# Fitting a helical minibinder to an archaeal TrmB-domain protein

A surface that mixes greasy and charged side chains poses a double problem: a binder must cover the nonpolar parts without stranding a charge. Here that surface belongs to an archaeal protein containing a TrmB transcription regulator N-terminal domain, and a 93-residue minibinder meets it with helices 1 and 3.

Target: MVSMEQVENDMARELMVSMDVIKVYMLLIRKGMLNAREIADELKIDISKVNDALSNLLRDGACIEINGRYEALNPRFAVTNMYRMLCLRMNREVKRNERIDGIASILEKVYDDARR

Starting binder: MKRKLKNKSSSNDDDLFDLIDKLLDFVEKIRKDPSDVDIDEVVEVLEEFDWGDDLGREIRYHFVKIIKNNNKDFLEKIIEKLKYKEDYLELLQ

This is the structural model for those sequences.
Amino acid sequence: MVSMEQVENDMARELMVSMDVIKVYMLLIRKGMLNAREIADELKIDISKVNDALSNLLRDGACIEINGRYEALNPRFAVTNMYRMLCLRMNREVKRNERIDGIASILEKVYDDARR
Amino acid sequence: MKRKLKNKSSSNDDDLFDLIDKLLDFVEKIRKDPSDVDIDEVVEVLEEFDWGDDLGREIRYHFVKIIKNNNKDFLEKIIEKLKYKEDYLELLQ
């Protein structure tokens, strides 16, 4: 049994993104659609760091923007896409990664539970 | 009886992964150069799964939302060709 904190740390390491990116994504899958100010208030981090994290997530297709609010995509789709984008940026072969798949599966449960 | 043909999604375990991979490939192509994308192929993939499947529906909705944010005109062309386009009309608004 791994803690959610450990899952988040593993995710940041495997995807080579800041913990701000992970924390923003995790908040969105738990809370649903939020704007940048709401995210900054919840996470108690500077809005500039929130906007940087959101830009990263948007670039990688892990969330979308609707009328100034942001919605996380299903982790199976989002985490897979973030990993694929990392592979492309590093000029690596895009192929399945067991650790990433495991993270996506764990986060999908969090995502599904938040939505009922 | 053609049992496998009756169950065209008989590849059951990986059909969703295959859908996700194909959709993500389309997203990348549409971002770079939508003229490289065959709209009929996109429609075929989107219609490959049972529209009543909750997870499949969610993944298709997320695909549509991403394309809307990247190229709304291209999304409109895709939706016009979908068999059950009424399900997606609100996403165009």

Every complex described is a computer model, and every binding outcome is a prediction drawn from such models. Each design modifies the running best, initially the starting binder. Swaps always refer to the binder.

## The surface around target Phe77

The first design changes leucine 24 to valine in helix 1, where leucine rests against the target's Phe77, Thr80, Asn81 and Arg84. The swap is worth a look, because it is predicted to impair binding. No reliable pose emerges, so new contacts are unknown, but valine may be too short to span this patch.

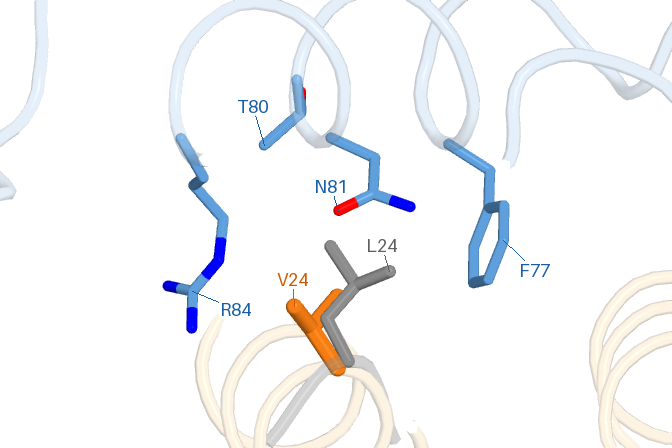
Leucine 24 to valine, overlaid on the earlier pose by target Phe77, Thr80, Asn81 and Arg84, with the old side chain gray, the new orange and target residues blue. In every panel, a dashed line is a polar contact in that particular model; the description keeps to bonds found in a majority of the models.

Next come phenylalanine 17 to valine, leucine 24 to threonine and, in helix 3, isoleucine 59 to alanine. Phe17 lies against target Arg76, and Ile59 against target Asn74 and Phe77. The modeled complex is likely looser than with the running best. Its geometry is uncertain; all three swaps remove nonpolar bulk, and none can be singled out.

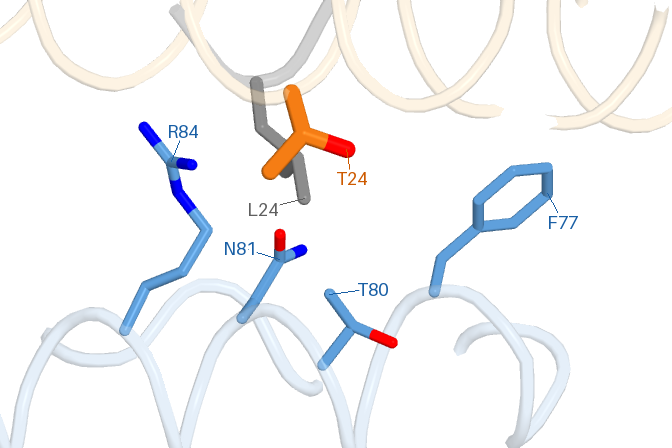
Leucine 24 to threonine, beside target Phe77, Thr80, Asn81 and Arg84.

Histidine 62 to methionine replaces a helix 3 ring that contacts target Leu73 and Asn74 and hydrogen-bonds to the Asn74 backbone. The predicted bottom line is poorer binding. The binder finds no convincing placement, perhaps because methionine cannot supply that bond.

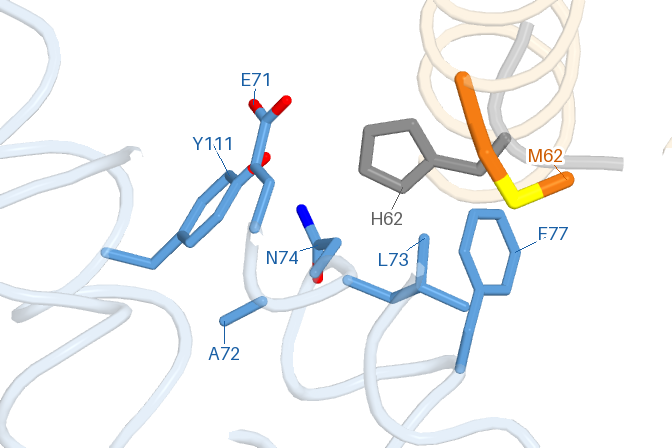
Histidine 62 to methionine, with target Leu73, Asn74 and Phe77 among the neighbors.

Leucine 16 to aspartate alters a helix 1 residue that only grazes target Arg76. One would expect this variant to bind about as tightly as the running best. Asp16 forms a salt bridge with Arg76, but exposed ion pairs often barely repay the cost of shedding water. The swap is not kept.

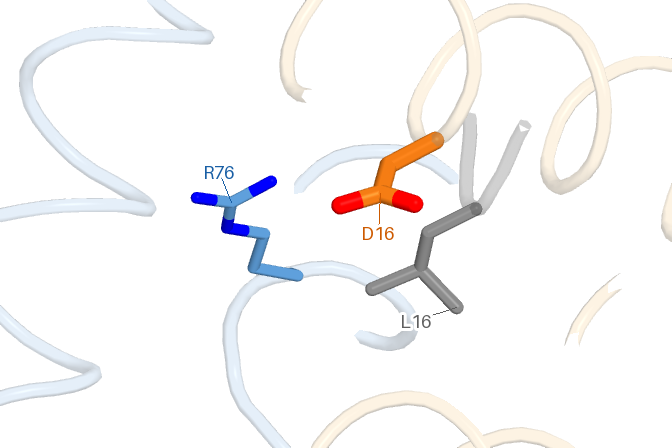
Leucine 16 to aspartate, beside target Arg76.

## Helix 3 and its neighbors across the interface

Three helix 3 swaps follow: leucine 55 to isoleucine, histidine 62 to leucine and lysine 65 to serine. Leu55 brushes target Asn74 and Glu108, while Lys65 lies on target Ile64 and pairs with Glu71. The combination deserves attention because it weakens predicted binding. There is no dependable pose, though losing both the histidine's hydrogen bond and the lysine's charge could be responsible.

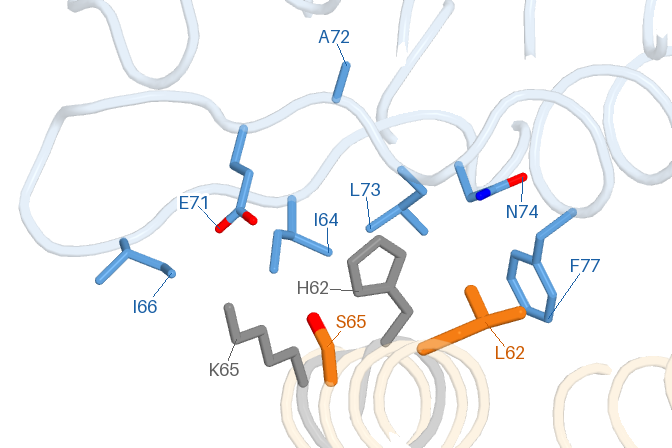
Histidine 62 to leucine and lysine 65 to serine, overlaid on the earlier pose near target Ile64, Glu71, Leu73 and Asn74.

Leucine 24 to tyrosine returns to the contact between target Phe77 and Arg84. This complex is predicted to be looser than with the running best. Its arrangement is unresolved, but a broad, rigid ring may crowd the patch.

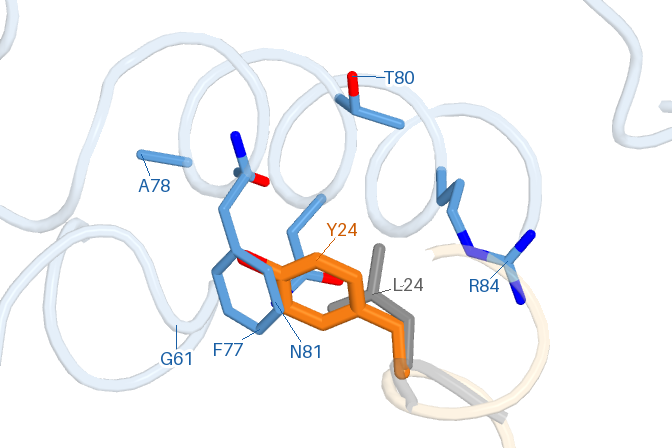
Leucine 24 to tyrosine, overlaid on the earlier pose by target Phe77, Thr80, Asn81 and Arg84.

Glutamate 58 to threonine removes a helix 3 side chain that hydrogen-bonds to target Asn74 and Tyr111, leans on Tyr111 and sits near the like-charged Asp112. The bottom line in the model is essentially unaffected binding. Thr58 simply rests on Asn74, so relief from repulsion may offset the lost bonds. The running best stays.

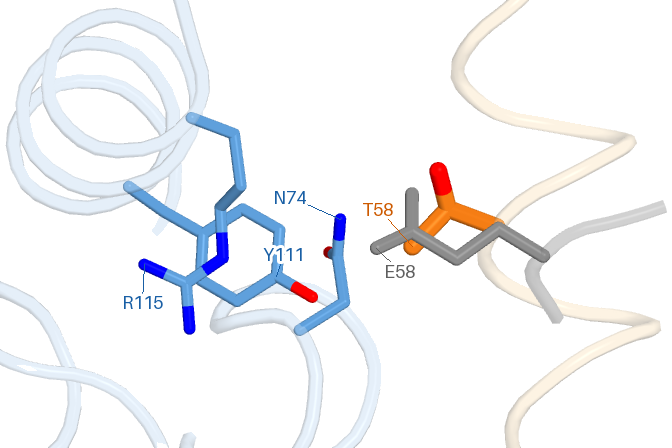
Glutamate 58 to threonine, with target Asn74, Tyr111 and Arg115.

Another design combines isoleucine 20 to lysine, leucine 24 to phenylalanine and histidine 62 to glutamate. Ile20, in helix 1, covers target Arg76 and Phe77; the other two contact target Phe77 and Leu73, respectively. One would expect weaker binding than with the running best. No pose is trustworthy, and a lysine beside Arg76 is only one plausible cause.

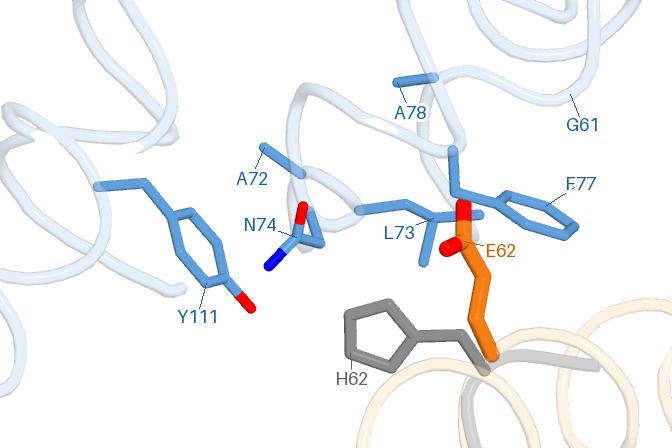
Histidine 62 to glutamate, overlaid on the earlier pose near target Leu73, Asn74 and Phe77.

## The charged rim and the nonpolar center

Aspartate 25 to tyrosine and arginine 31 to aspartate, both in helix 1, accompany lysine 65 to aspartate. Asp25 pairs with target Arg84, Arg31 skims target Arg59, and Lys65 pairs with target Glu71. The set merits a look because it harms predicted binding. Contacts cannot be assigned, but both salt bridges are forfeited, and Asp65 could repel Glu71.

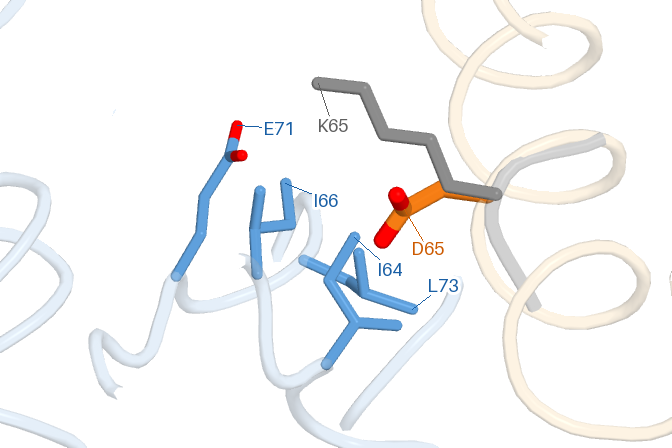
Lysine 65 to aspartate, overlaid on the earlier pose near target Ile64, Ile66, Glu71 and Leu73.

Leucine 24 to serine puts a small hydroxyl group where leucine meets target Phe77 and Thr80. The modeled complex is likely looser than with the running best. It lacks a credible pose, and serine presumably leaves the patch uncovered.

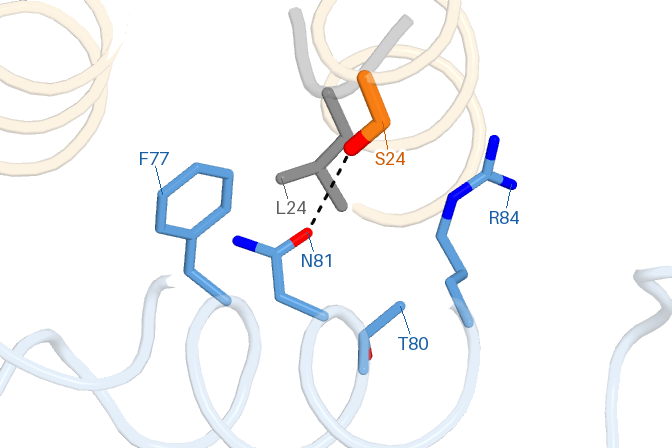
Leucine 24 to serine, beside target Phe77, Thr80, Asn81 and Arg84.

Leucine 24 to proline tests the same contact. The computed bottom line is reduced binding. Docking is again uncertain; proline has little reach and, lacking a backbone amide hydrogen, may also distort helix 1.

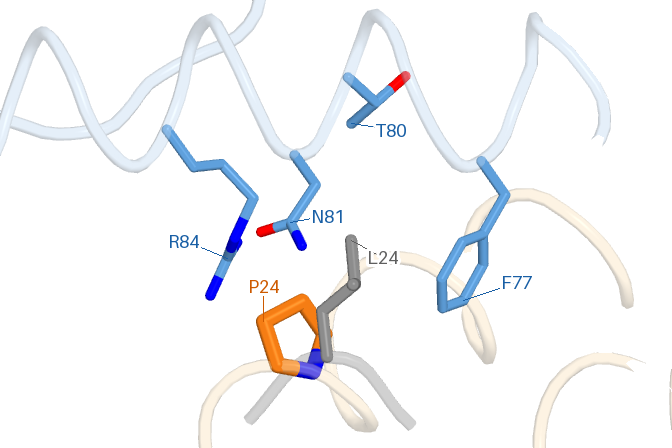
Leucine 24 to proline, overlaid on the earlier pose by target Phe77, Thr80, Asn81 and Arg84.

Helix 3 next receives isoleucine 59 to serine, histidine 62 to phenylalanine and asparagine 69 to histidine. Ile59 and His62 both contact target Asn74, while Asn69 just reaches target Ile64. This variant is expected to bind more weakly than the running best. Without a firm pose, lost packing at 59 and the lost hydrogen bond at 62 are both suspects.

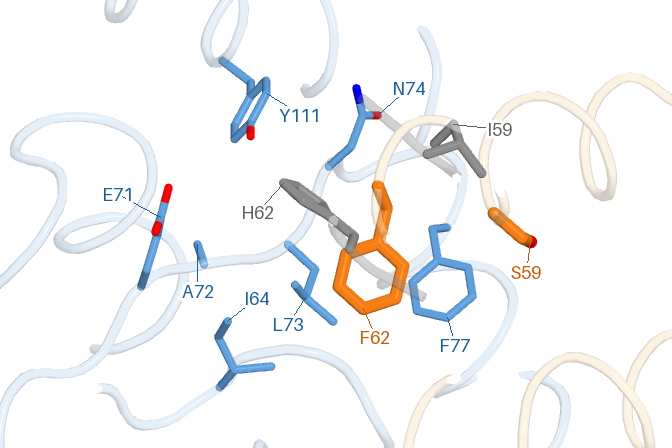
Histidine 62 to phenylalanine and isoleucine 59 to serine, near target Leu73, Asn74 and Phe77.

Isoleucine 20 to leucine moves just one methyl branch in the side chain covering target Arg76 and Phe77. It is instructive because predicted binding suffers. No reliable contacts are available to explain this, though the isomers' difference suggests that shape matters here.

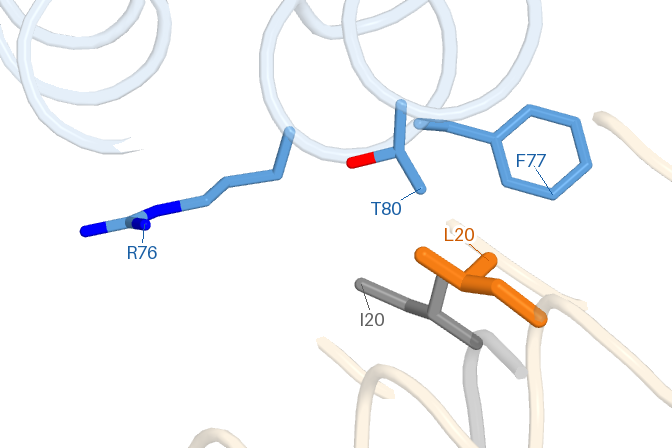
Isoleucine 20 to leucine, beside target Arg76, Phe77 and Thr80.

## The edges of both helices

Glutamate 28 to tyrosine, arginine 31 to phenylalanine and glutamate 58 to tryptophan introduce aromatic rings. Glu28 and Arg31, in helix 1, lightly touch target Met85 and Arg59, respectively; Glu58 bonds to target Asn74 and Tyr111. The complex is predicted to be looser than with the running best. No clear pose results, and any of the rings might fit poorly.

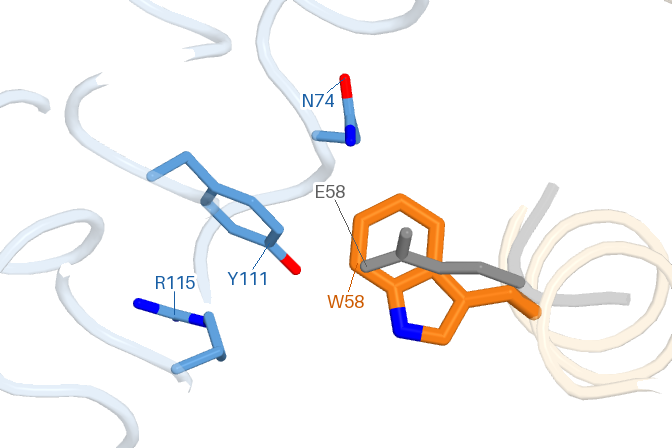
Glutamate 58 to tryptophan, with target Asn74, Tyr111 and Arg115.

Lysine 65 to arginine keeps the charge on the residue touching target Ile64 and Glu71. The predicted bottom line is improved binding. Arg65 has the same partners, so the contacts alone do not explain the gain, although its flat guanidinium group may engage Glu71 better. This becomes the running best.

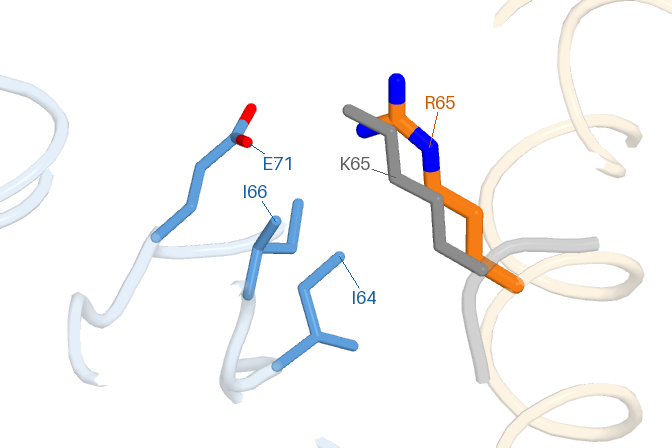
Lysine 65 to arginine, with target Ile64, Ile66 and Glu71.

Aspartate 21 to valine removes a salt bridge between helix 1 and target Arg84. One would expect this variant to bind far more tightly than the running best. Val21 packs against target Val94, and nearby contacts shift. Binder Phe17 leaves target Arg76 and Asp101 for Thr80 and Val94, while binder Asp13 trades its salt bridge with target Arg76 for packing on Arg96. A new nonpolar cluster probably outweighs the lost ion pairs. The swap is carried forward.

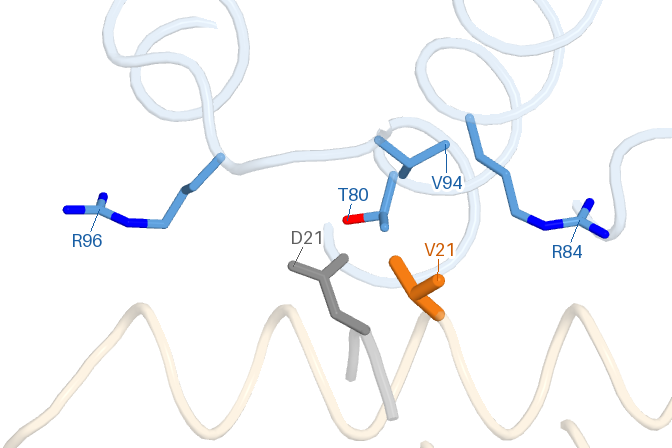
Aspartate 21 to valine, with target Thr80, Arg84, Val94 and Arg96.

Aspartate 13 to glutamate, leucine 24 to methionine and glutamate 58 to aspartate arrive together. Asp13 rests on target Arg96, Leu24 on the patch from target Phe77 to Arg84, and Glu58 on target Asn74 and Tyr111. The trio is worth examining because it improves predicted binding, and all three swaps are kept.

Glu13 stays on Arg96, though near the target's like-charged Asp101, and Met24 contacts only Asn81 and Arg84. Asp58 keeps the Asn74 hydrogen bond, leaves Tyr111 and pairs with target Arg116, while binder Leu16 settles against target Arg76. The new salt bridge may help, but no swap is tested alone.

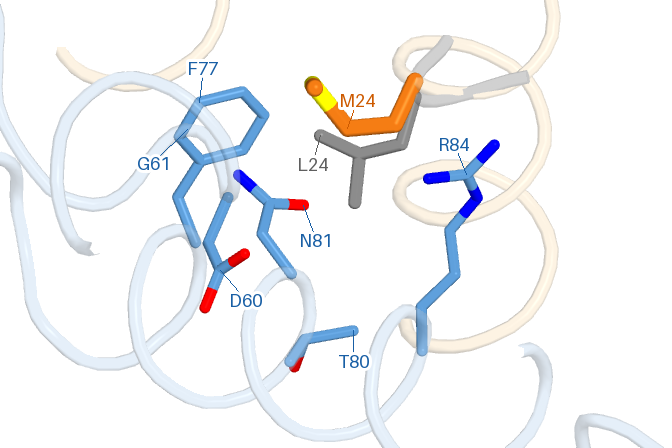
Leucine 24 to methionine, with target Phe77, Thr80, Asn81 and Arg84 among the neighbors.

## The interface as a whole

That last design is the best overall, with a confidently modeled interface and far stronger predicted binding than the start.

Final binder: MKRKLKNKSSSNEDDLFDLIVKLMDFVEKIRKDPSDVDIDEVVEVLEEFDWGDDLGRDIRYHFVRIIKNNNKDFLEKIIEKLKYKEDYLELLQ

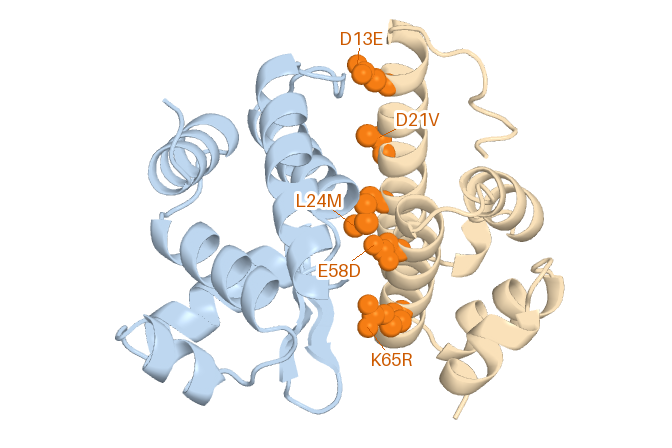
The final complex, with the target pale blue, the binder pale orange and side chains changed from the start as orange spheres.

The predictions favor nonpolar coverage of two target regions. Phe77 is met by the binder's Ile20, Ile59, His62 and Ile66, and Val94 by its Phe17 and Val21, with valine at 21 giving the largest gain. Position 20 prefers isoleucine to leucine. Position 24 appears to need a long, flexible, nonpolar side chain, either leucine or, in the final combination, methionine. Position 62 seems to need histidine's hydrogen bond to the target's Asn74 backbone.

At the rim, the favored design sets Arg65 against target Glu71, Asp14 against target Arg96, Asp25 against target Arg84, and Asp54 and Asp58 against target Arg116. Yet salt bridges are no guarantee: adding one at 16 leaves predicted binding about level. The models argue against short, polar or aromatic residues or proline at 24, against replacing His62, and against a negative charge at 21, where a nonpolar side chain can reach target Val94.